Q: What are the two sequences?

A: The target is a PepSY domain-containing protein from Bacillaceae: MAWKKWLVGVAVGAAAVCAIRAASRPALLPPEKALAMAKQSLSGTRPIRGSWIQSAPERYEKNGLTYTVYRGGICRDDRDDEFWVNAYTGTIVDTKPL

The starting binder is an antibody Fv: VH: EVQLVQSGPELKKPGASVKVSCKASGYTFTHKAMNWVRQAPGQGLEWMGWIAGGTGAPTYADDFKGRFVFSLDTSVSTAYLQISSLKAEDTAVYYCERMFSPGNWGQGTLVTVSS VL: DIQVTQSPSSLSASVGDRVTITCITSTDVYNGLNWYQQKPGKVPKLLISGADLLEPGVPSRFSGSGSGTDFTLTISSLQPEDVATYYCLQIYNMLRTFGQGTKVEIK

Backbone model:
């Protein structure tokens, strides 16, 4: 198991990766923008009569992946849904009947 | 048409329990959340919380965490509010409601707690 | 916690008067505010959703306006059947908050 081949390169690479991650980390979407994007994704042709979003982001696990999300809800004439929208991208991570 | 029909008025003594029912019809029960609202005599409306129609998961306002329990029986499209250890200040009309458009209110259930 | 302050607490006006009721929220709720009417001895009724969307069957003399923190319900010409208590409700987050109510009476 001793293929410690990457000593200096790995250390440099790890530091560079950390620095690249820190420098390129996207900013959180404002909750109101994330809500607007979620409503657009979930509306389709069905009217949305009410909506809400929690302004504090939270962690949400789905399919073994962990996301930073805003939790919210939409109310339509026929059904209410709870949603989790990716706080960085505005894409829907999950929905459940409310 | 959507209807929410609540159980009749209750007269209880302090320390007792009560269970108010709210039977829904005219829509897919598991698709819409149910709100509970309290109105003490001569007072304003007070939001108590809601229960998710699909999961049955409740959310309570802070003042209603503890003695107040929401539940569902989806087989009969009925929501319940149970209040334990009743106090005189629990005297109120209790409404079930779908609070978003199109919202419907139950007719209200008067719970009177008297020594 | 989002606080909602409704004003006035009561008002008295003549038939035909323009009536204005105000709700102010402690934080930005965007368009997340509904208006309700409760006539004496009756259940509450949703009038306006999403700050300005008039519900089906509600007379056109009712209108809602505002966004953010300042919201107004207007009755353009008060009618005898409008005697009621009016409530706003913020719906922006999971924890809803009613205003204290505005009792409207006819002189």
């Amino acid at each position: 198991m001793a293929w410690k081949k990457w000593l200096v390169g790995v250390a440099v690479g790890a530091a560079a990766v950390c620095a690249i991650r820190a420098a390129s980390r996207p900013a959180l979407l404002p909750p109101e923008k994330a809500l607007a994007m979620a409503k657009q994704s979930l509306s389709g042709t069905r009217p949305i009569r009410g909506s809400w979003i929690q302004s504090a982001p939270e962690r949400y696990e789905k399919n073994g992946l962990t996301y930073t999300v805003y939790r919210g809800g939409i109310c339509r004439d026929d059904r209410d849904d709870e949603f989790w929208v990716n706080a960085y991208t505005g894409t829907i991570v999950d929905t459940k009947p409310l | 048409e959507v209807q929410l029909v609540q159980s009749g008025p209750e007269l209880k003594k302090p320390g007792a329990s009560v269970k108010v029912s709210c039977k829904a019809s005219g829509y897919t029960f598991t698709h819409k959340a149910m709100n509970w609202v309290r109105q003490a005599p001569g007072q304003g409306l007070e939001w108590m919380g809601w229960i998710a129609g699909g999961t049955g998961a409740p959310t309570y306002a802070d003042d209603f965490k503890g003695r107040f329990v929401f539940s569902l029986d989806t087989s009969v499209s009925t929501a319940y509010l149970q209040i334990s250890s009743l106090k005189a200040e629990d005297t109120a009309v209790y409404y079930c409601e779908r609070m978003f458009s199109p919202g419907n209110w139950g007719q209200g259930t008067l719970v009177t707690v008297s020594s | 916690d989002i606080q909602v302050t409704q004003s006035p607490s009561s008002l008295s006006a003549s038939v035909g008067d323009r009536v204005t009721i105000t709700c102010i929220t402690s934080t930005d709720v965007y368009n997340g505010l509904n208006w309700y009417q409760q006539k004496p001895g009756k259940v509450p009724k949703l009038l306006i959703s999403g700050a300005d969307l008039l519900e089906p069957g509600v007379p056109s003399r009712f209108s809602g306006s505002g966004s953010g923190t300042d919201f107004t319900l207007t009755i353009s010409s008060l009618q005898p059947e409008d005697v009621a208590t009016y409530y706003c409700l913020q719906i922006y987050n999971m924890l809803r908050t009613f205003g204290q109510g505005t009792k409207v009476e006819i002189k």

Q: Where is the site?

A: It spans the target's R49 to Q54 stretch and charged C75 to D80 segment, with P31, E32, L35, R71, P97 and L98 alongside. Binder residues are marked VH or VL and numbered sequentially along each chain; unmarked residues are the target's. All structures and binding effects here are computed, and none is measured.

Q: What does VH H31->D do in CDR-H1?

A: Predicted affinity is lower. The histidine lies against R79 and shares a backbone hydrogen bond with D80. The aspartate variant has no reliable pose, though repulsion from this acidic loop is plausible.

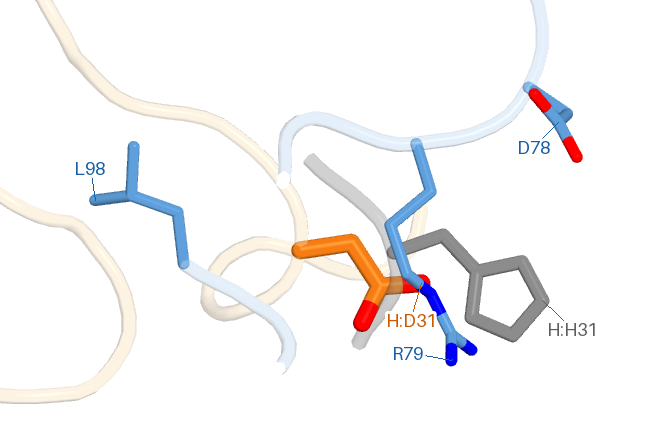
VH H31->D near D78, R79 and L98, with the old side chain gray, the new one orange and target residues blue. Only one of the repeated predictions is pictured each time, with dashes for its possible hydrogen bonds; the text counts only contacts that most of the models share.

Q: What about VH S101->G in CDR-H3, with VL I91->R and VL M94->R in CDR-L3?

A: The set is predicted to boost binding and becomes the parent sequence. VL R91 hydrogen-bonds to the S51 backbone, which isoleucine only grazed. VL R94 keeps methionine's contacts with W52 and Q54 and adds a salt bridge to E82, although it sits near the positive R71. VH G101 gives up a faint touch on D77. The new polar bonds may help, but no mutation can be credited alone.

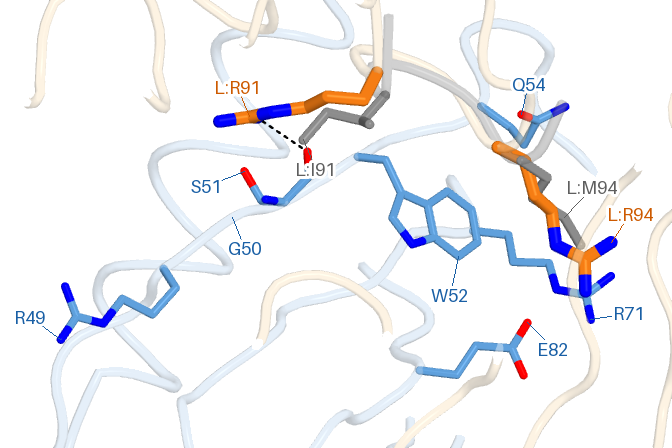
VL M94->R and VL I91->R near S51, W52, Q54, R71 and E82.

Q: How does VH K32->Y fare with VL Y30->S, in CDR-H1 and CDR-L1?

A: Predicted affinity is much lower. In the parent sequence, VH K32 forms a salt bridge with D80 and hydrogen-bonds to the R76 backbone, while VL Y30 rests against E32. The variant cannot be placed confidently; losing either the charge or the ring could be responsible.

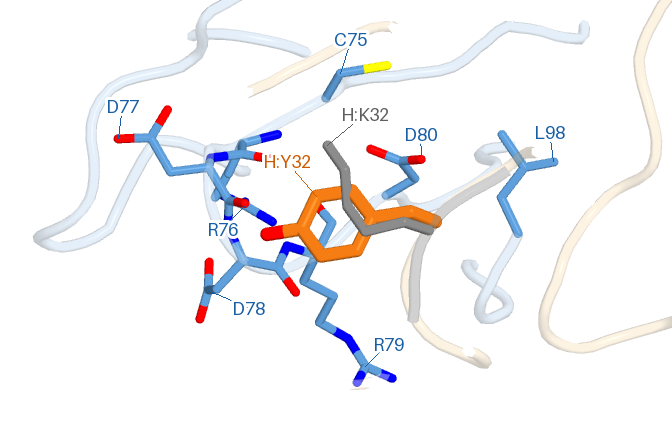
VH K32->Y, overlaid on the earlier pose, beside target residues C75 to D80.

Q: And VH K32->R alone?

A: It is predicted to diminish binding sharply, and no dependable pose emerges. Arginine keeps the charge, so lysine's slimmer shape and compact tip probably matter for reaching both D80 and the R76 backbone.

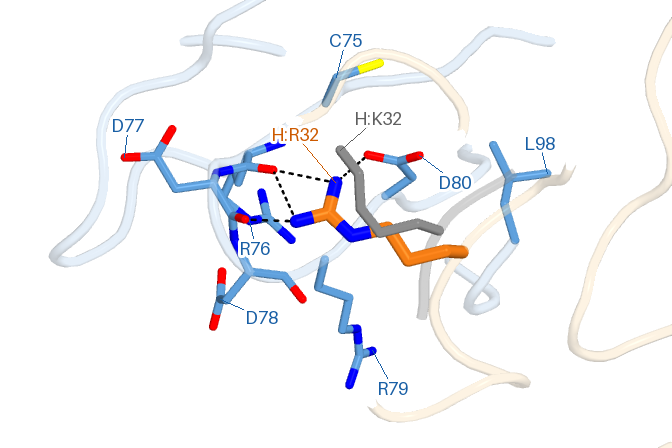
VH K32->R beside target residues C75 to D80.

Q: What comes of VH A33->T in CDR-H1 with VL D28->S in CDR-L1?

A: Predicted affinity is higher, and both join the parent sequence. Threonine keeps alanine's backbone bond to D80 and contact with L98, and now also nestles against D80 with an added hydrogen bond. Elsewhere, VL E55 gains a salt bridge to R49. Neither residue at VL 28 engages the target consistently, so threonine seems the likelier contributor, though it is not tested alone.

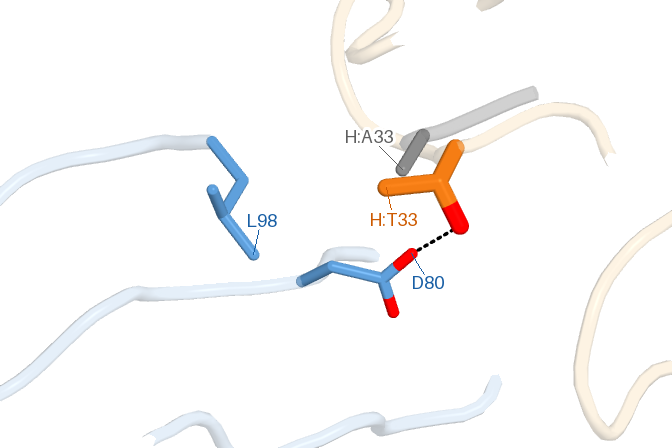
VH A33->T with D80 and L98.

Q: What happens with VH T55->V in CDR-H2 and VH F100->A in CDR-H3?

A: Together they are predicted to diminish binding greatly. VH T55 only brushes P97 and L98, whereas the VH F100 ring covers R49, G50 and C75. Removing that ring is the more obvious suspect, but the mutations are paired and the variant's pose is uncertain.

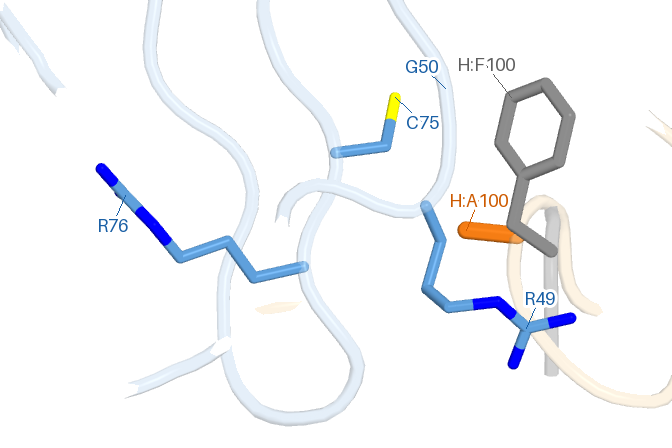
VH F100->A, overlaid on the earlier pose, near R49, G50, C75 and R76.

Q: How about VH K32->L, VH G54->E in CDR-H2, and VL N93->S in CDR-L3?

A: Predicted affinity falls far below the parent sequence's, with no trustworthy pose. Leucine cannot make lysine's salt bridge to D80. VH G54 bonds backbone to backbone with L98, where glutamate might add unwelcome bulk and charge. VL N93 has only glancing contacts to lose.

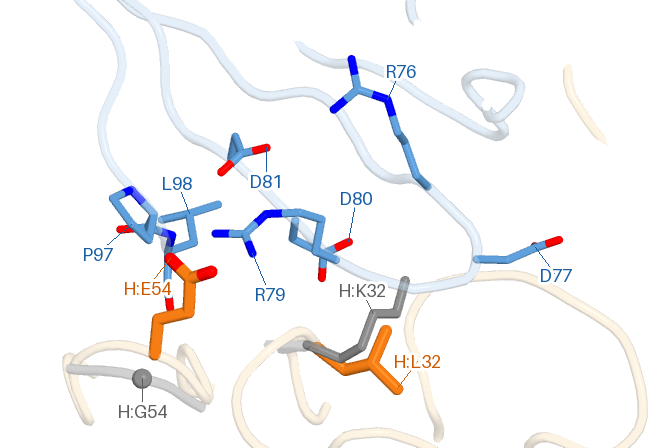
VH K32->L and VH G54->E, overlaid on the earlier pose, near R76, D80, D81 and L98.

Q: And VH T33->E, with VH A52->R and VH G53->L in CDR-H2?

A: This variant is predicted to diminish binding severely. All the replaced residues are small and lie against or near L98, and VH T33 also bonds to D80. No pose is convincing, but crowding and an acid beside D80 are reasonable explanations.

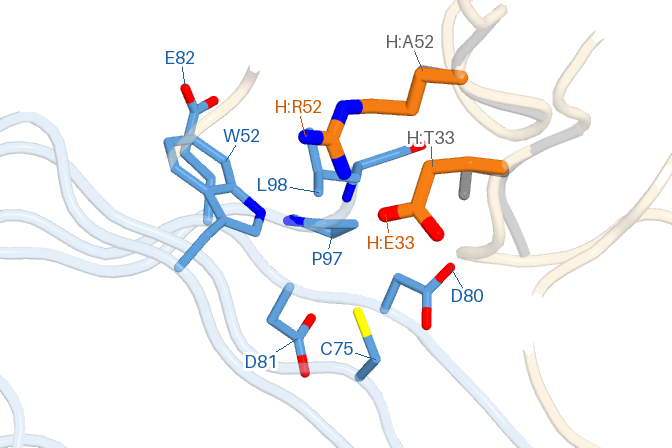
VH T33->E and VH A52->R, overlaid on the earlier pose, near W52, D80, E82 and L98.

Q: What does VL R94->I do?

A: It is predicted to boost binding and is carried into the parent sequence. Isoleucine preserves the contacts with W52 and Q54, including the backbone hydrogen bond. Arginine by now shows no salt bridge to E82 yet remains near R71, so a nonpolar side chain probably relieves repulsion while still covering the tryptophan.

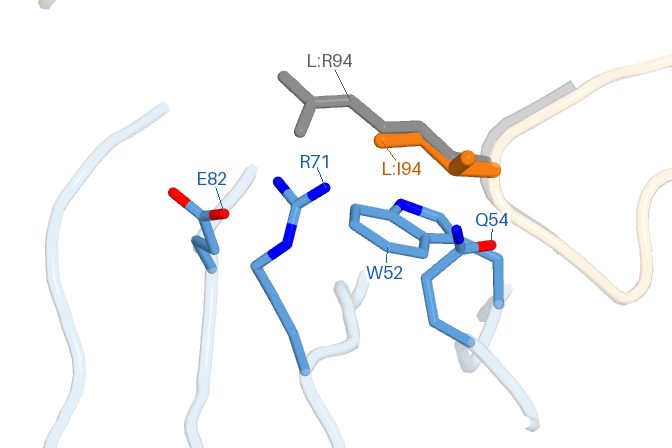
VL R94->I among W52, Q54, R71 and E82.

Q: What about VL Y92->V with VL I94->T, both in CDR-L3?

A: Predicted affinity is far lower. Valine keeps the backbone bond to I53 but loses tyrosine's packing there. Threonine still meets W52 and hydrogen-bonds to Q54, but lacks isoleucine's packing and backbone bond with Q54. Hydrogen bonds apparently cannot make up for the smaller side chains.

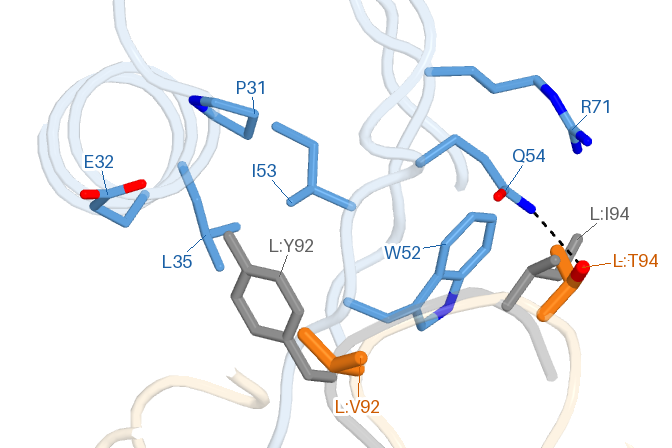
VL I94->T and VL Y92->V near E32, W52, I53 and Q54.

Q: How do VH H31->Y, VH R98->Y in CDR-H3, and VL N93->V fare?

A: They are predicted to diminish binding substantially. VH Y31 reaches D78 but loses histidine's hydrogen bond to R79, and VH K32 slips off D77 and D78. VH Y98 bonds to the D77 backbone, which arginine only skimmed, VL Y92 gains contact with E32, and VL V93 stays marginal. The disturbed hold on the acidic loop may outweigh these additions.

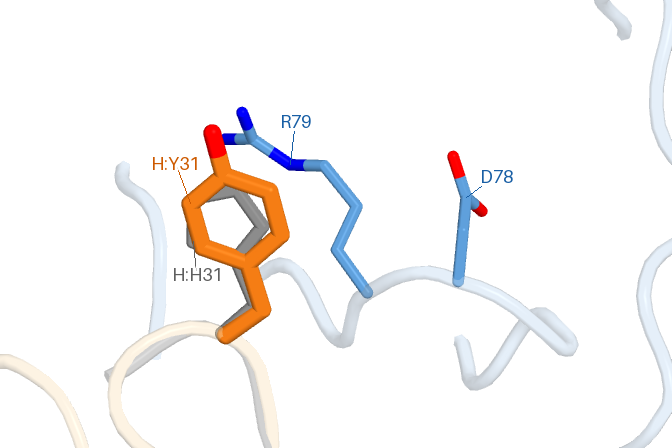
VH H31->Y with D78 and R79.

Q: And VH R98->P alone?

A: Predicted affinity is lower. Arginine's light touch on D77 disappears, and VH T33 no longer sits snugly against D80. Losing a positive charge near the acidic loop, or altering the base of CDR-H3, could explain it.

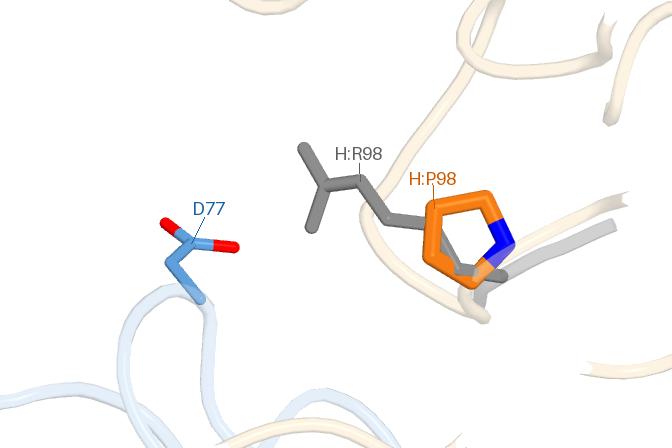
VH R98->P near D77.

Q: What does VL N93->D change?

A: Predicted affinity is about the same, so the parent sequence stays. Both side chains merely skirt W52 and I53. VL Y92 gains contact with L35 while VL I94 loses its backbone bond to Q54, shifts that may offset each other.

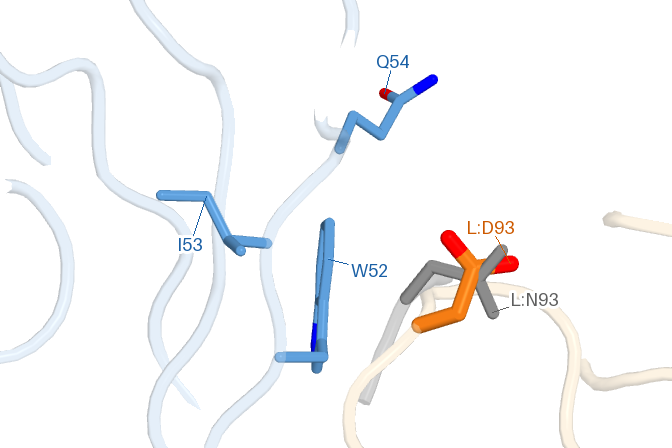
VL N93->D beside W52, I53 and Q54.

Q: What about VH T30->Y in CDR-H1?

A: Predicted binding is essentially unchanged, and the mutation is not kept. Threonine scarcely reaches L98 and tyrosine finds no lasting partner, suggesting a peripheral position.

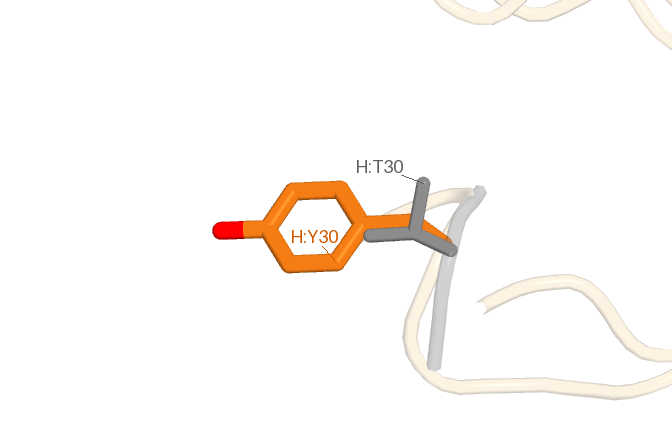
VH T30->Y, with no target residue close enough to draw.

Q: And VL R96->Q in CDR-L3?

A: Predicted affinity is much lower. Arginine only grazes W52 and glutamine has no stable contact, which hardly explains so large an effect. Although VL Y92 gains L35, VH K32 loses contact with D77 and D78, and VH T33 loosens against D80. The arginine may therefore support the interface indirectly.

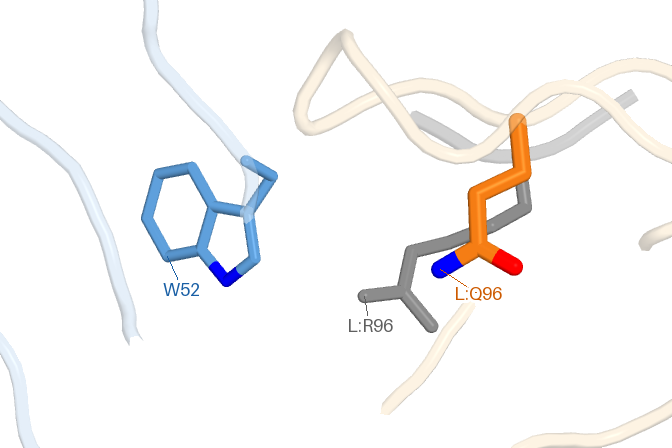
VL R96->Q near W52.

Q: How does VH K32->I fare with VL E55->D in CDR-L2?

A: The pair is predicted to diminish binding. VL D55 retains the salt bridge to R49. VH I32 still lies along D78 to D80, but loses the D80 salt bridge, the R76 backbone bond and the D77 contact, while VH T33 also loosens against D80. Those losses are the likelier cause.

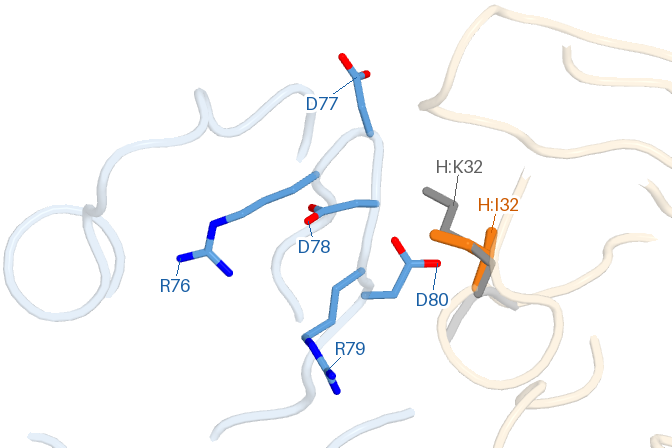
VH K32->I beside target residues R76 to D80.

Q: What about VH K32->H with the reversions VH T33->A and VL R91->I?

A: Predicted affinity is far lower. Histidine hydrogen-bonds to D80 but replaces neither lysine's salt bridge nor its bond to R76. Alanine keeps only the backbone bond to D80, isoleucine forfeits the bond to S51, and VL I94 loses its backbone bond to Q54. The cost cannot be divided among them.

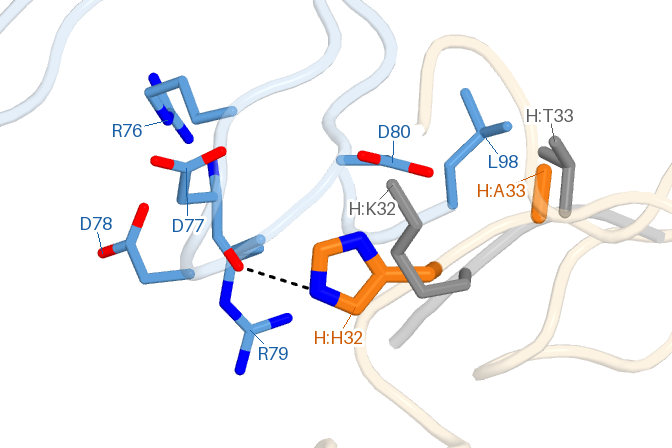
VH K32->H and VH T33->A near target residues R76 to D80 and L98.

Q: Which design comes out best overall?

A: It carries VH A33->T, VH S101->G, VL D28->S, VL I91->R and VL M94->I. Its predicted affinity is much higher than the starting design's, with moderate confidence in the modelled interface.

Its sequence is: VH: EVQLVQSGPELKKPGASVKVSCKASGYTFTHKTMNWVRQAPGQGLEWMGWIAGGTGAPTYADDFKGRFVFSLDTSVSTAYLQISSLKAEDTAVYYCERMFGPGNWGQGTLVTVSS VL: DIQVTQSPSSLSASVGDRVTITCITSTSVYNGLNWYQQKPGKVPKLLISGADLLEPGVPSRFSGSGSGTDFTLTISSLQPEDVATYYCLQRYNILRTFGQGTKVEIK

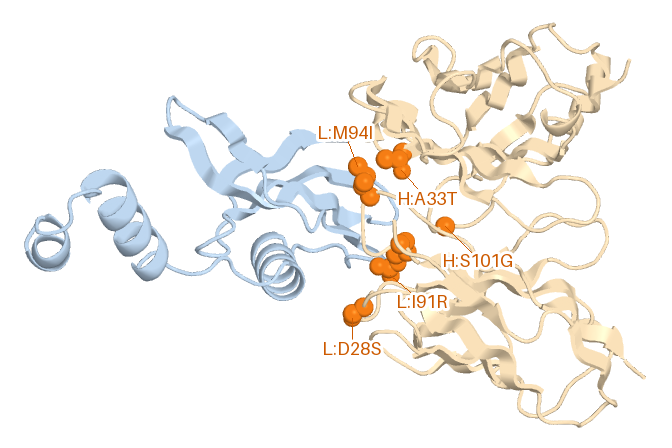
The final complex, with the target pale blue, the binder pale orange and side chains that differ from the start as orange spheres.

Q: What does this target want from a binder?

A: At the acidic loop, the predictions favor VH H31 against R79, VH K32 linking D80 to the R76 backbone, and the small hydroxyl-bearing VH T33 beside D80. Every variant replacing that lysine fares worse, even with arginine. Around L98, they favor keeping VH A52, VH G53 and VH G54 small.

Along R49 to Q54, the favored design uses the rings of VH F100, VH W50 and VL Y92, an acid at VL 55 for R49, and VL R91 bonding to the S51 backbone. At VL 94, nonpolar isoleucine is preferred to a positive charge near R71.

The predictions argue against acids at VH 31 or VH 33, against shrinking the side chains that cover the strand, and against losing VL R96 or VH R98 despite their faint contacts. VH 30 and VL 93 appear more tolerant.